Researcher: The target is a DUF4926 domain-containing protein from Verrucomicrobiota, possibly a single domain of it. The site in question spans several strands and their neighbouring loops, and the binder is a 120-residue nanobody.

Target sequence: MIEDLACVRLKRSIAPYPIPVGTTGAVVMVYDADPPGYEVEFFDNEGQTIQDPQTRQFTFTLMEEDLEVIP

Starting nanobody: QVQLQESGGGLVQPGGSLRLSCAASGSSGIHQVAGWYRQTPGNQRELVATILSSGTTFYADSLKGRFTISRENAENTVYLQMNSLKPEDTAIYYCKYVVFNSGLEFESYWGQGTQVTVSS

Here is the predicted structure of the unmutated complex.
């Protein structure tokens, strides 16, 4: 289980999201579900929030297997 | 390199209000994510609220609109407005920042904590 405000890296492509594998971010919310869901904000190489161009959302709902925790 | 200083805690009567502040120093400021946690004796820290660099906020379900997180980017400060305080809100409140450093690395930092006591 990943803690809220953990630093993470995307480890596999998640369609339809245009986020490259290896992109870093932070877990901003952990949903109390089974299995748990994670709301993640990703950042570009300049540290700016990556926005989904279609939905205009600033976060992405992901599962634990989509994420690598950065120690 | 980043240091966080919480302030604004104290003793307040039930139904009262407090505004906590978390000021960051020692870096390029707050560009990413911040959150407030609280901890009671014998328990792990629990998330209270988070605020994203975009200004989007998230709250723990148990708070249901009594607390508001906000940020002031010009002063690298994150606030927690706490209203309608109850004795069960008594805890040490900590802020946590996730900061993007040049070199494509994220680091997280904790503050030292500020005590909030709600008692008649």
């Amino acid at each position: 289980m990943i803690e809220d405000l953990a630093c993470v890296r995307l480890k596999r492509s998640i369609a339809p999201y245009p986020i490259p594998v290896g992109t870093t971010g932070a877990v901003v919310m952990v949903y109390d579900a089974d299995p748990p869901g994670y709301e993640v904000e990703f950042f570009d190489n300049e540290g700016q929030t990556i926005q989904d161009p279609q939905t205009r959302q600033f976060t992405f709902t992901l599962m634990e297997e989509d994420l690598e925790v950065i120690p | 390199q980043v240091q966080l200083q919480e302030s604004g805690g104290g003793l307040v009567q039930p139904g009262g209000s407090l505004r906590l502040s978390c000021a960051a120093s020692g870096s390029s400021g707050i560009h990413q994510v911040a959150g407030w946690y609280r901890q009671t004796p014998g328990n792990q820290r629990e998330l209270v609220a988070t605020i994203l660099s975009s200004g989007t906020t998230f709250y723990a379900d148990s708070l249901k609109g009594r607390f508001t997180i906000s940020r002031e980017n010009a002063e690298n400060t994150v606030y927690l407005q706490m209203n309608s305080l109850k004795p069960e809100d008594t805890a040490i409140y900590y802020c946590k920042y996730v900061v993007f450093n040049s070199g494509l690395e994220f680091e997280s930092y904790w503050g030292q904590g500020t005590q909030v006591t709600v008692s008649s």

Modeller: The structures here are computed, so every effect on binding is a prediction rather than a measurement. Numbering runs sequentially along each chain, not by an antibody scheme. Each step alters the best design so far, the parent. The first parent is the starting nanobody, which cannot be placed reliably on the target.

Researcher: With threonine in place of Tyr59 in the binder's CDR2 loop and tryptophan in place of Phe106 in CDR3, does binding go down?

Modeller: Yes, predicted binding goes down. Neither design settles into a dependable position, so there are no contacts to explain it. The parent stays.

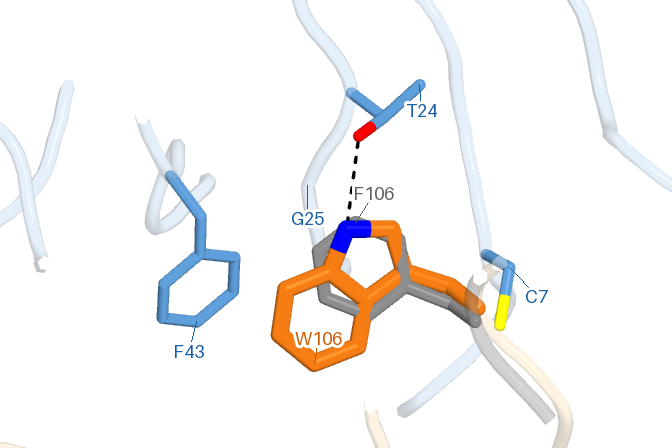
Tryptophan in place of Phe106 near target Cys7, Thr24 and Phe43, with the old side chain gray, the new one orange and target residues blue. These views use one predicted model apiece and draw its polar contacts as dashes; the text goes by what most predictions agree on, which may be fewer bonds.

Researcher: Is histidine in place of the binder's Phe58, in CDR2, favourable?

Modeller: No, it is predicted to be unfavourable and is dropped. Histidine is smaller and more polar, but with the binder's placement still uncertain, the cause is unclear.

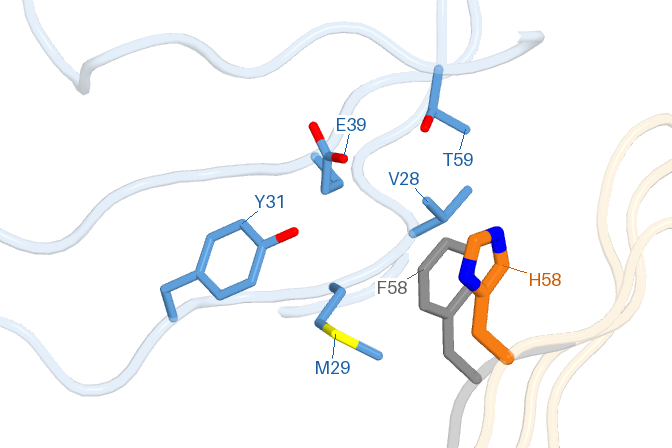
Histidine in place of binder Phe58, near target Val28, Met29, Glu39 and Thr59.

Researcher: How do tryptophan in place of Phe100 and leucine in place of Phe106, both in CDR3, affect recognition?

Modeller: Predicted recognition improves, and this becomes the parent. The binder now takes a well-defined position: Trp100 lies against target Phe43, Asn45 and Gly47, and Leu106 against target Cys7, Gly25 and Phe43. A broad ring may suit the loop and a smaller aliphatic group the strands, though neither change can be credited alone.

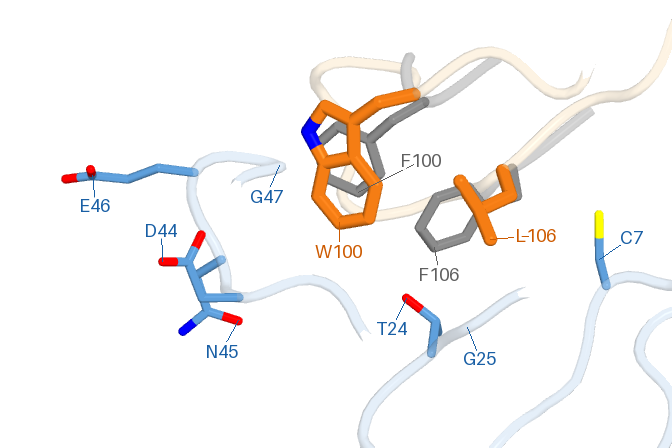
Leucine in place of Phe106 and tryptophan in place of Phe100, near target Cys7, Gly25, Asn45 and Gly47.

Researcher: Does binding fall with leucine in place of Ala34 in CDR1, isoleucine in place of Ser54 in CDR2 and isoleucine in place of Val98 in CDR3?

Modeller: No, computed binding stays about level, so the parent stands. Ile98 keeps target Leu5 and adds Cys7 and Ala26, while Ile54 meets target Phe58 as serine does. Position 34 loses its faint touch on target Leu5, and binder Ser53 its hydrogen bond to target Thr49. Gains and losses may cancel.

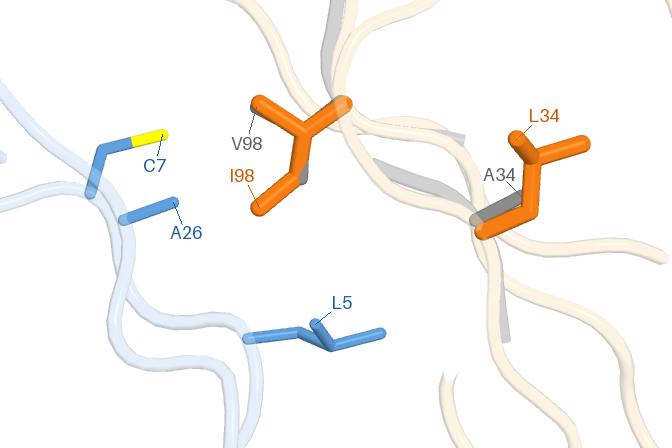
Isoleucine in place of Val98 and leucine in place of Ala34, near target Leu5, Cys7 and Ala26.

Researcher: Is leucine in place of Gly35 in CDR1, with tyrosine in place of Phe58 in CDR2, favourable?

Modeller: No, the pair is predicted to be strongly unfavourable and is discarded. In the parent, Gly35 grazes target Leu5, and binder Phe58 rests on target Val28, Met29, Glu39 and Thr59. The variant has no reliable placement. Either leucine's bulk or tyrosine's hydroxyl could disrupt a close fit.

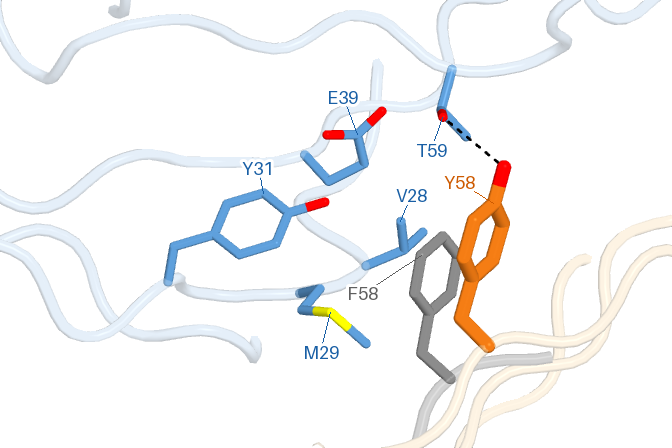
Tyrosine in place of binder Phe58, near target Val28, Met29, Glu39 and Thr59.

Researcher: What does isoleucine in place of Val33, in CDR1, do to recognition?

Modeller: Modelled recognition looks essentially the same, and valine stays. Both side chains touch target Val28, but isoleucine trades target Leu5 for Glu41 and Phe43, and binder Thr50 also loses Leu5. The extra carbon seems only to redistribute the packing.

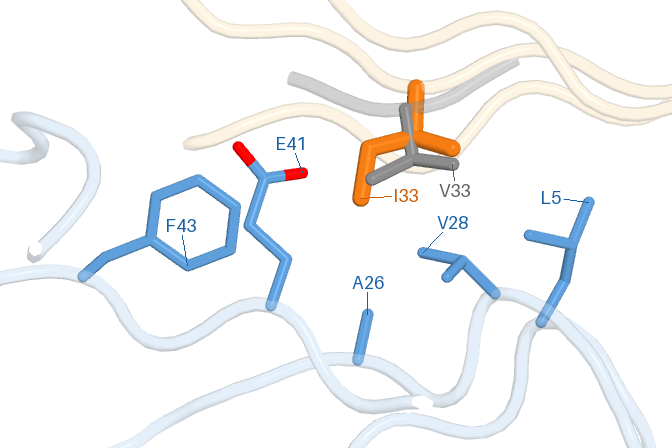
Isoleucine in place of Val33, near target Leu5, Val28, Glu41 and Phe43.

Researcher: Does binding weaken with tyrosine in place of Ser54 and proline in place of Leu106?

Modeller: No, it is predicted to hold roughly level, and neither is kept. Tyr54 retains target Phe58 and adds Thr49. Pro106 retains target Cys7 but exchanges Gly25 and Phe43 for Thr24 and Ile70, apparently an even trade overall.

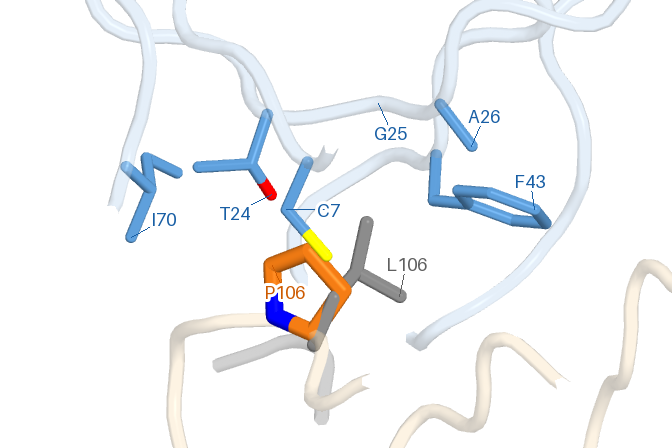
Proline in place of Leu106, near target Cys7, Thr24, Phe43 and Ile70.

Researcher: Would arginine in place of Ser53, in CDR2, be favourable?

Modeller: Yes, it is predicted to be highly favourable, making a new parent. The contacts do not explain so large a gain: serine hydrogen-bonds to target Thr49, whereas arginine has no lasting partner. Elsewhere, binder Ile30 gains target Gly47, Trp100 swaps target Phe43 for Glu46, and Lys96 loses its hydrogen bond to the backbone of target Leu5. The effect may be indirect, through loop shape or attraction to this acidic target.

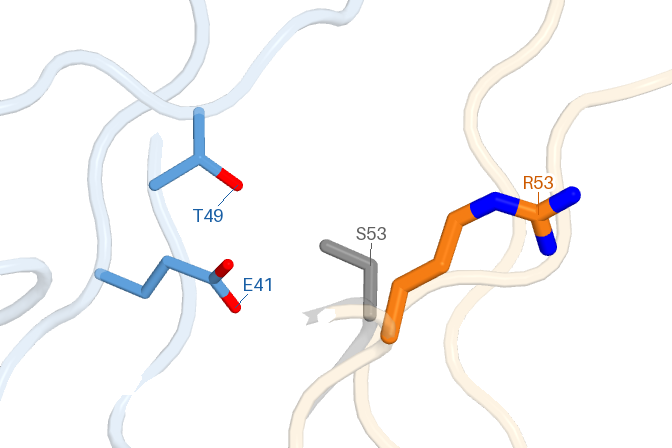
Arginine in place of Ser53, near target Glu41 and Thr49.

Researcher: How does recognition respond to isoleucine in place of Thr50 and tyrosine in place of Leu52, both in CDR2?

Modeller: Predicted recognition suffers badly, so the parent remains. Its Thr50 touches target Leu5 and Val28 and hydrogen-bonds to the Val28 backbone, while Leu52 meets target Val28 and Glu41. The variant no longer docks convincingly. Isoleucine lacks the hydroxyl for that bond and tyrosine may be too large, but the two effects cannot be separated.

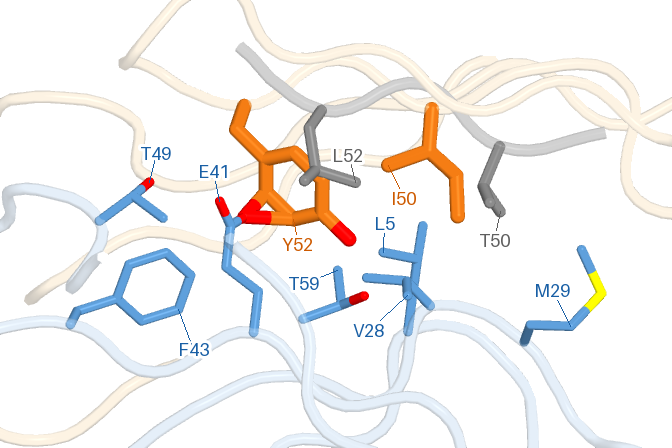
Tyrosine in place of Leu52 and isoleucine in place of Thr50, near target Leu5, Val28 and Glu41.

Researcher: Does binding drop with isoleucine in place of Val33, phenylalanine in place of Leu52 and, in CDR3, proline in place of Leu104?

Modeller: Yes, computed binding drops steeply, and all three are rejected. The binder's position becomes uncertain. Since Ile33 alone is neutral in an earlier parent, suspicion falls on a ring at 52 crowding target Val28 and Glu41, or on proline bending the loop where Leu104 meets target Asn45.

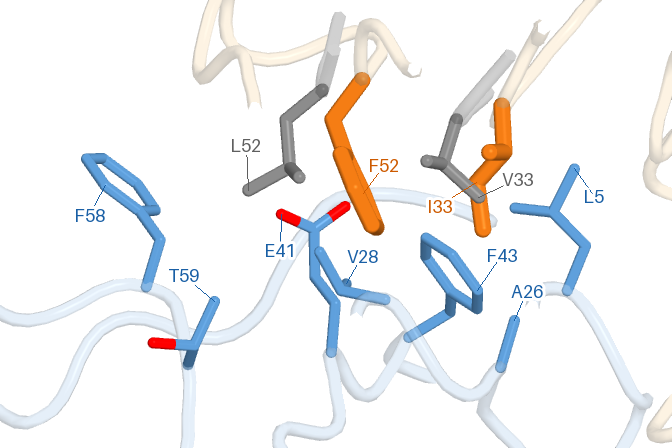
Isoleucine in place of Val33 and phenylalanine in place of Leu52, near target Leu5, Val28 and Glu41.

Researcher: Is it favourable to put leucine in place of Gln32 in CDR1, glutamine in place of Thr56 in CDR2 and isoleucine in place of Val98?

Modeller: Yes, the prediction is favourable, and all three carry forward. Leu32 keeps target Phe43 while giving up glutamine's hydrogen bond to the backbone of target Gly47. Ile98 holds target Leu5 and trades Ala26 for Cys7, position 56 still only brushes the target, and binder Lys96 regains its bond to Leu5. Better hydrophobic packing is plausible, but no single change is isolated.

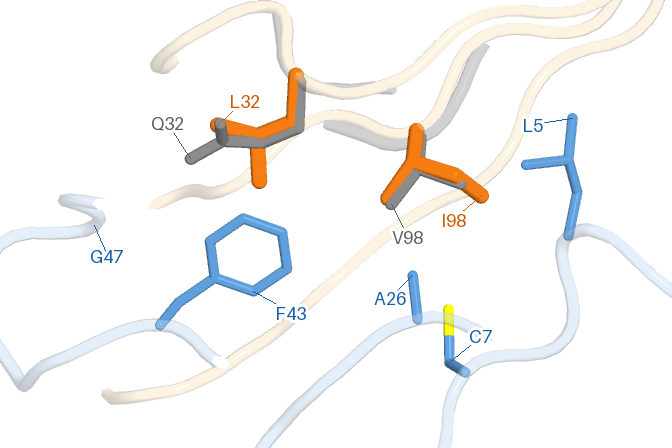
Isoleucine in place of Val98 and leucine in place of Gln32, near target Leu5, Cys7, Phe43 and Gly47.

Researcher: What is the effect on recognition of alanine in place of Ser54?

Modeller: Modelled recognition improves, and alanine joins the parent. Both residues lie against the target's Phe58, which binder Leu52 now reaches too. Removing the hydroxyl may let CDR2 settle closer to that ring. Small size may matter as well, since the earlier combinations with isoleucine or tyrosine here bring no gain.

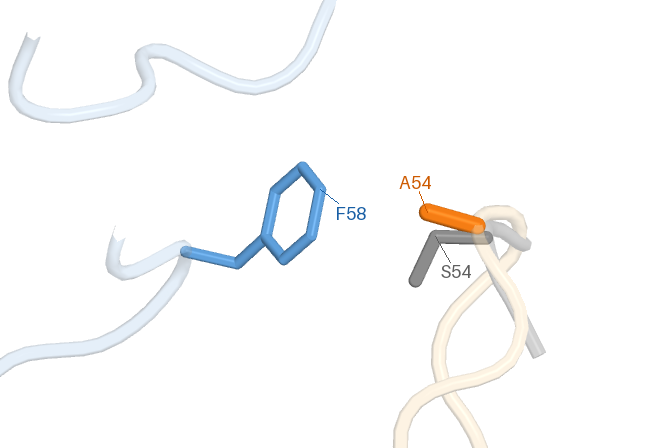
Alanine in place of Ser54, near target Phe58.

Researcher: Does binding go down with lysine in place of Tyr59 and isoleucine in place of Leu104?

Modeller: Yes, it is predicted to fall sharply, and neither is retained. Lys59 skims target Met29 just as tyrosine does, but Ile104 loses leucine's contact with target Asn45, and binder Leu52 leaves target Phe58. Branching nearer the backbone may fit poorly at 104, although the lysine could also be responsible.

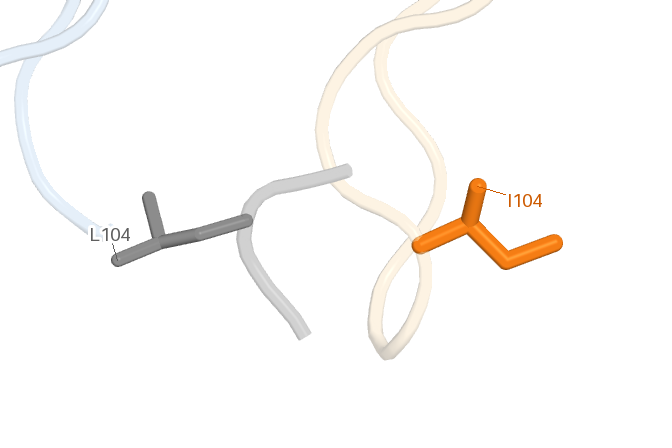
Isoleucine in place of Leu104, with the old binder laid onto the new pose.

Researcher: Does methionine in place of Leu32 count as favourable?

Modeller: No, it is computed to be unfavourable, so leucine stays. Both touch target Phe43, which leaves the loss unexplained by contacts. Methionine's more flexible chain may cost more to hold still.

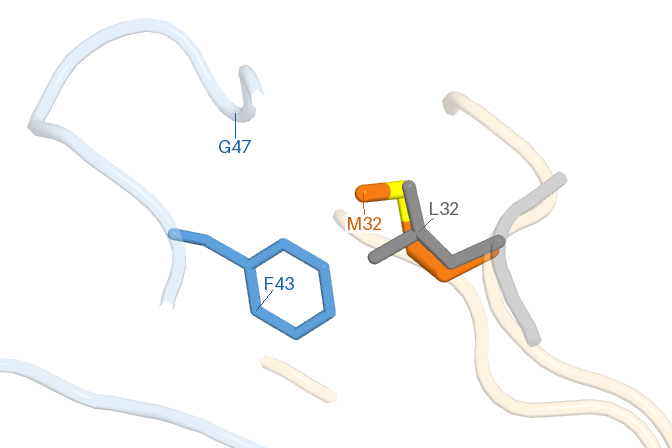
Methionine in place of Leu32, near target Phe43 and Gly47.

Researcher: How does asparagine in place of Trp100 affect recognition?

Modeller: Recognition is expected to suffer, and tryptophan is kept. Its rings cover target Asn45, Glu46 and Gly47, whereas asparagine scarcely reaches Gly47. Binder Leu104 picks up target Phe43, but that seems too little to replace a broad surface against the loop.

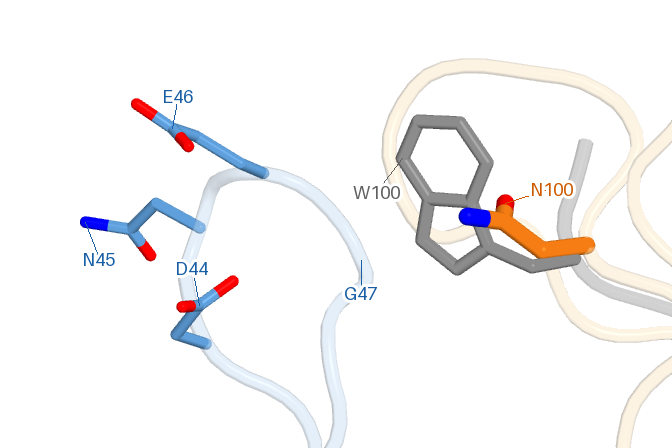
Asparagine in place of Trp100, near target Asn45, Glu46 and Gly47.

Researcher: With valine in place of the binder's Phe58, does binding decline?

Modeller: Yes, predicted binding declines greatly, and the parent stands. The ring spans target Val28, Met29, Glu39 and Thr59, but valine reaches only Met29. Despite some new contacts elsewhere, binder Val33, Leu47 and Thr50 lose target Val28, Met29 and Leu5, respectively. Together with the histidine and tyrosine steps, this suggests a patch suited to a fully nonpolar ring.

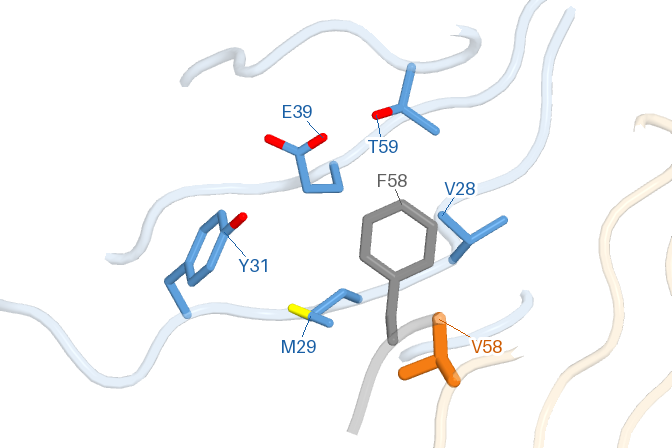
Valine in place of binder Phe58, near target Val28, Met29, Glu39 and Thr59.

Researcher: Are alanine in place of Val33, methionine in place of Leu52 and valine in place of Leu106 favourable together?

Modeller: No, the set is modelled as unfavourable and is dropped. Ala33 only grazes target Leu5 and Val28, Val106 loses target Phe43, and Met52 keeps leucine's partners. Binder Arg53 and Ala54 gain backbone hydrogen bonds to target Glu41, but these apparently fail to offset the thinner packing.

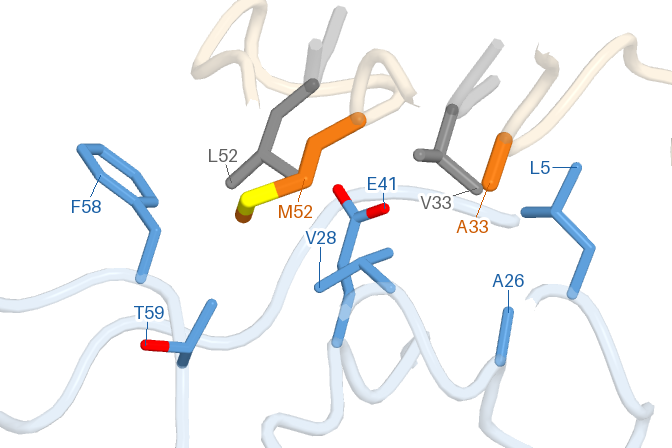
Methionine in place of Leu52 and alanine in place of Val33, near target Leu5, Val28, Glu41 and Phe58.

Researcher: What happens to recognition with phenylalanine in place of Leu32?

Modeller: Predicted recognition suffers severely, so leucine remains. Phe32 loses target Phe43 and finds no stable substitute, while neighbouring Val33 shifts from target Leu5 and Val28 to Ala26 and Phe43. The ring may be too bulky, pushing CDR1 out of position.

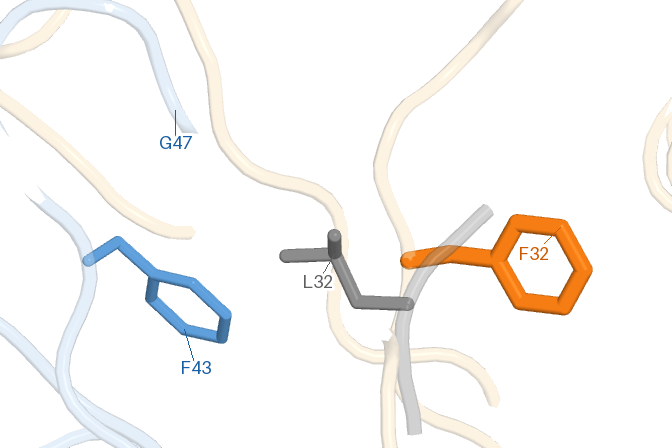
Phenylalanine in place of Leu32, near target Phe43 and Gly47.

Researcher: Does binding fall with leucine in place of Ala34, serine in place of Ala54 and arginine in place of Leu104?

Modeller: Yes, computed binding falls a long way, and none is adopted. Leu34 loses alanine's light touch on target Leu5, and Arg104 replaces packing against target Asn45 with a hydrogen bond to its backbone. Binder Thr50 loses target Leu5, and Leu52 loses target Phe58. Serine undoes an earlier gain, but the other changes may add to the damage.

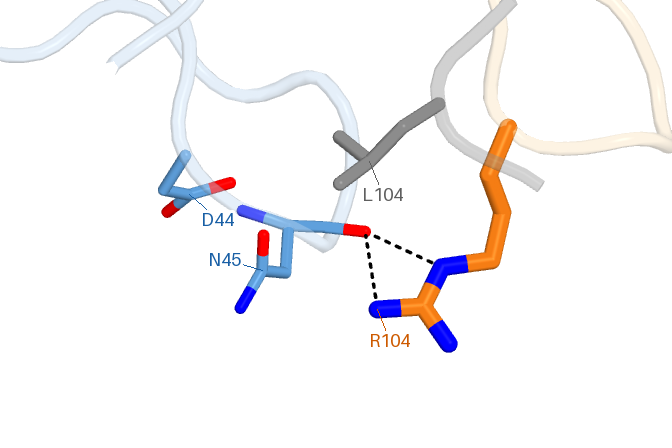
Arginine in place of Leu104, near target Asp44 and Asn45.

Researcher: Which design is best overall?

Modeller: The parent formed when alanine enters at 54. It differs from the start by Leu32, Arg53, Ala54, Gln56, Ile98, Trp100 and Leu106, and is predicted to bind far better, with a confidently modelled interface.

Final sequence: QVQLQESGGGLVQPGGSLRLSCAASGSSGIHLVAGWYRQTPGNQRELVATILRAGQTFYADSLKGRFTISRENAENTVYLQMNSLKPEDTAIYYCKYIVWNSGLELESYWGQGTQVTVSS

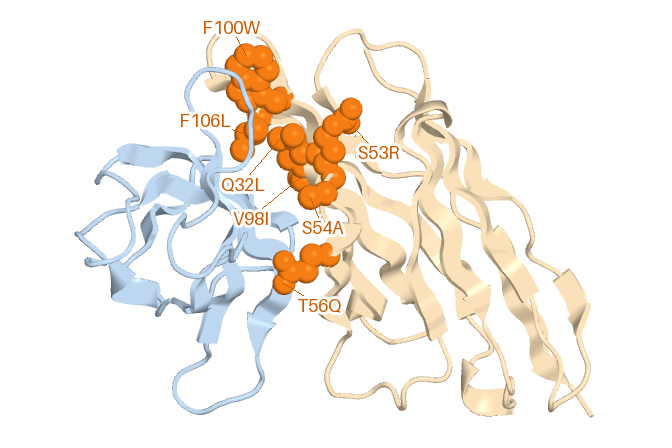
The final complex, with the target pale blue, the binder pale orange and side chains that differ from the start as orange spheres.

Researcher: What does this target want from a binder?

Modeller: The predictions favour closely fitted hydrophobic cover of target Leu5, Val28 and Met29, supplied by binder Val33, Leu47, Leu52, Ile98 and especially the ring of Phe58. Binder Tyr37, Thr50 and Lys96 add hydrogen bonds to the target backbone at Asp4, Val28 and Leu5, respectively.

Around target Phe43 and the loop after it, they favour leucines at binder positions 32, 104 and 106 and a broad aromatic at 100. In CDR2 they prefer a small nonpolar residue at 54 and arginine at 53, even without a steady contact.

They disfavour shrinking binder Phe58 or Trp100, and putting methionine or phenylalanine at 32. Combinations that place rings at 52, remove the hydroxyl at 50, enlarge Gly35, or replace Tyr59 or Leu104 also fare poorly, although the blame within each remains uncertain.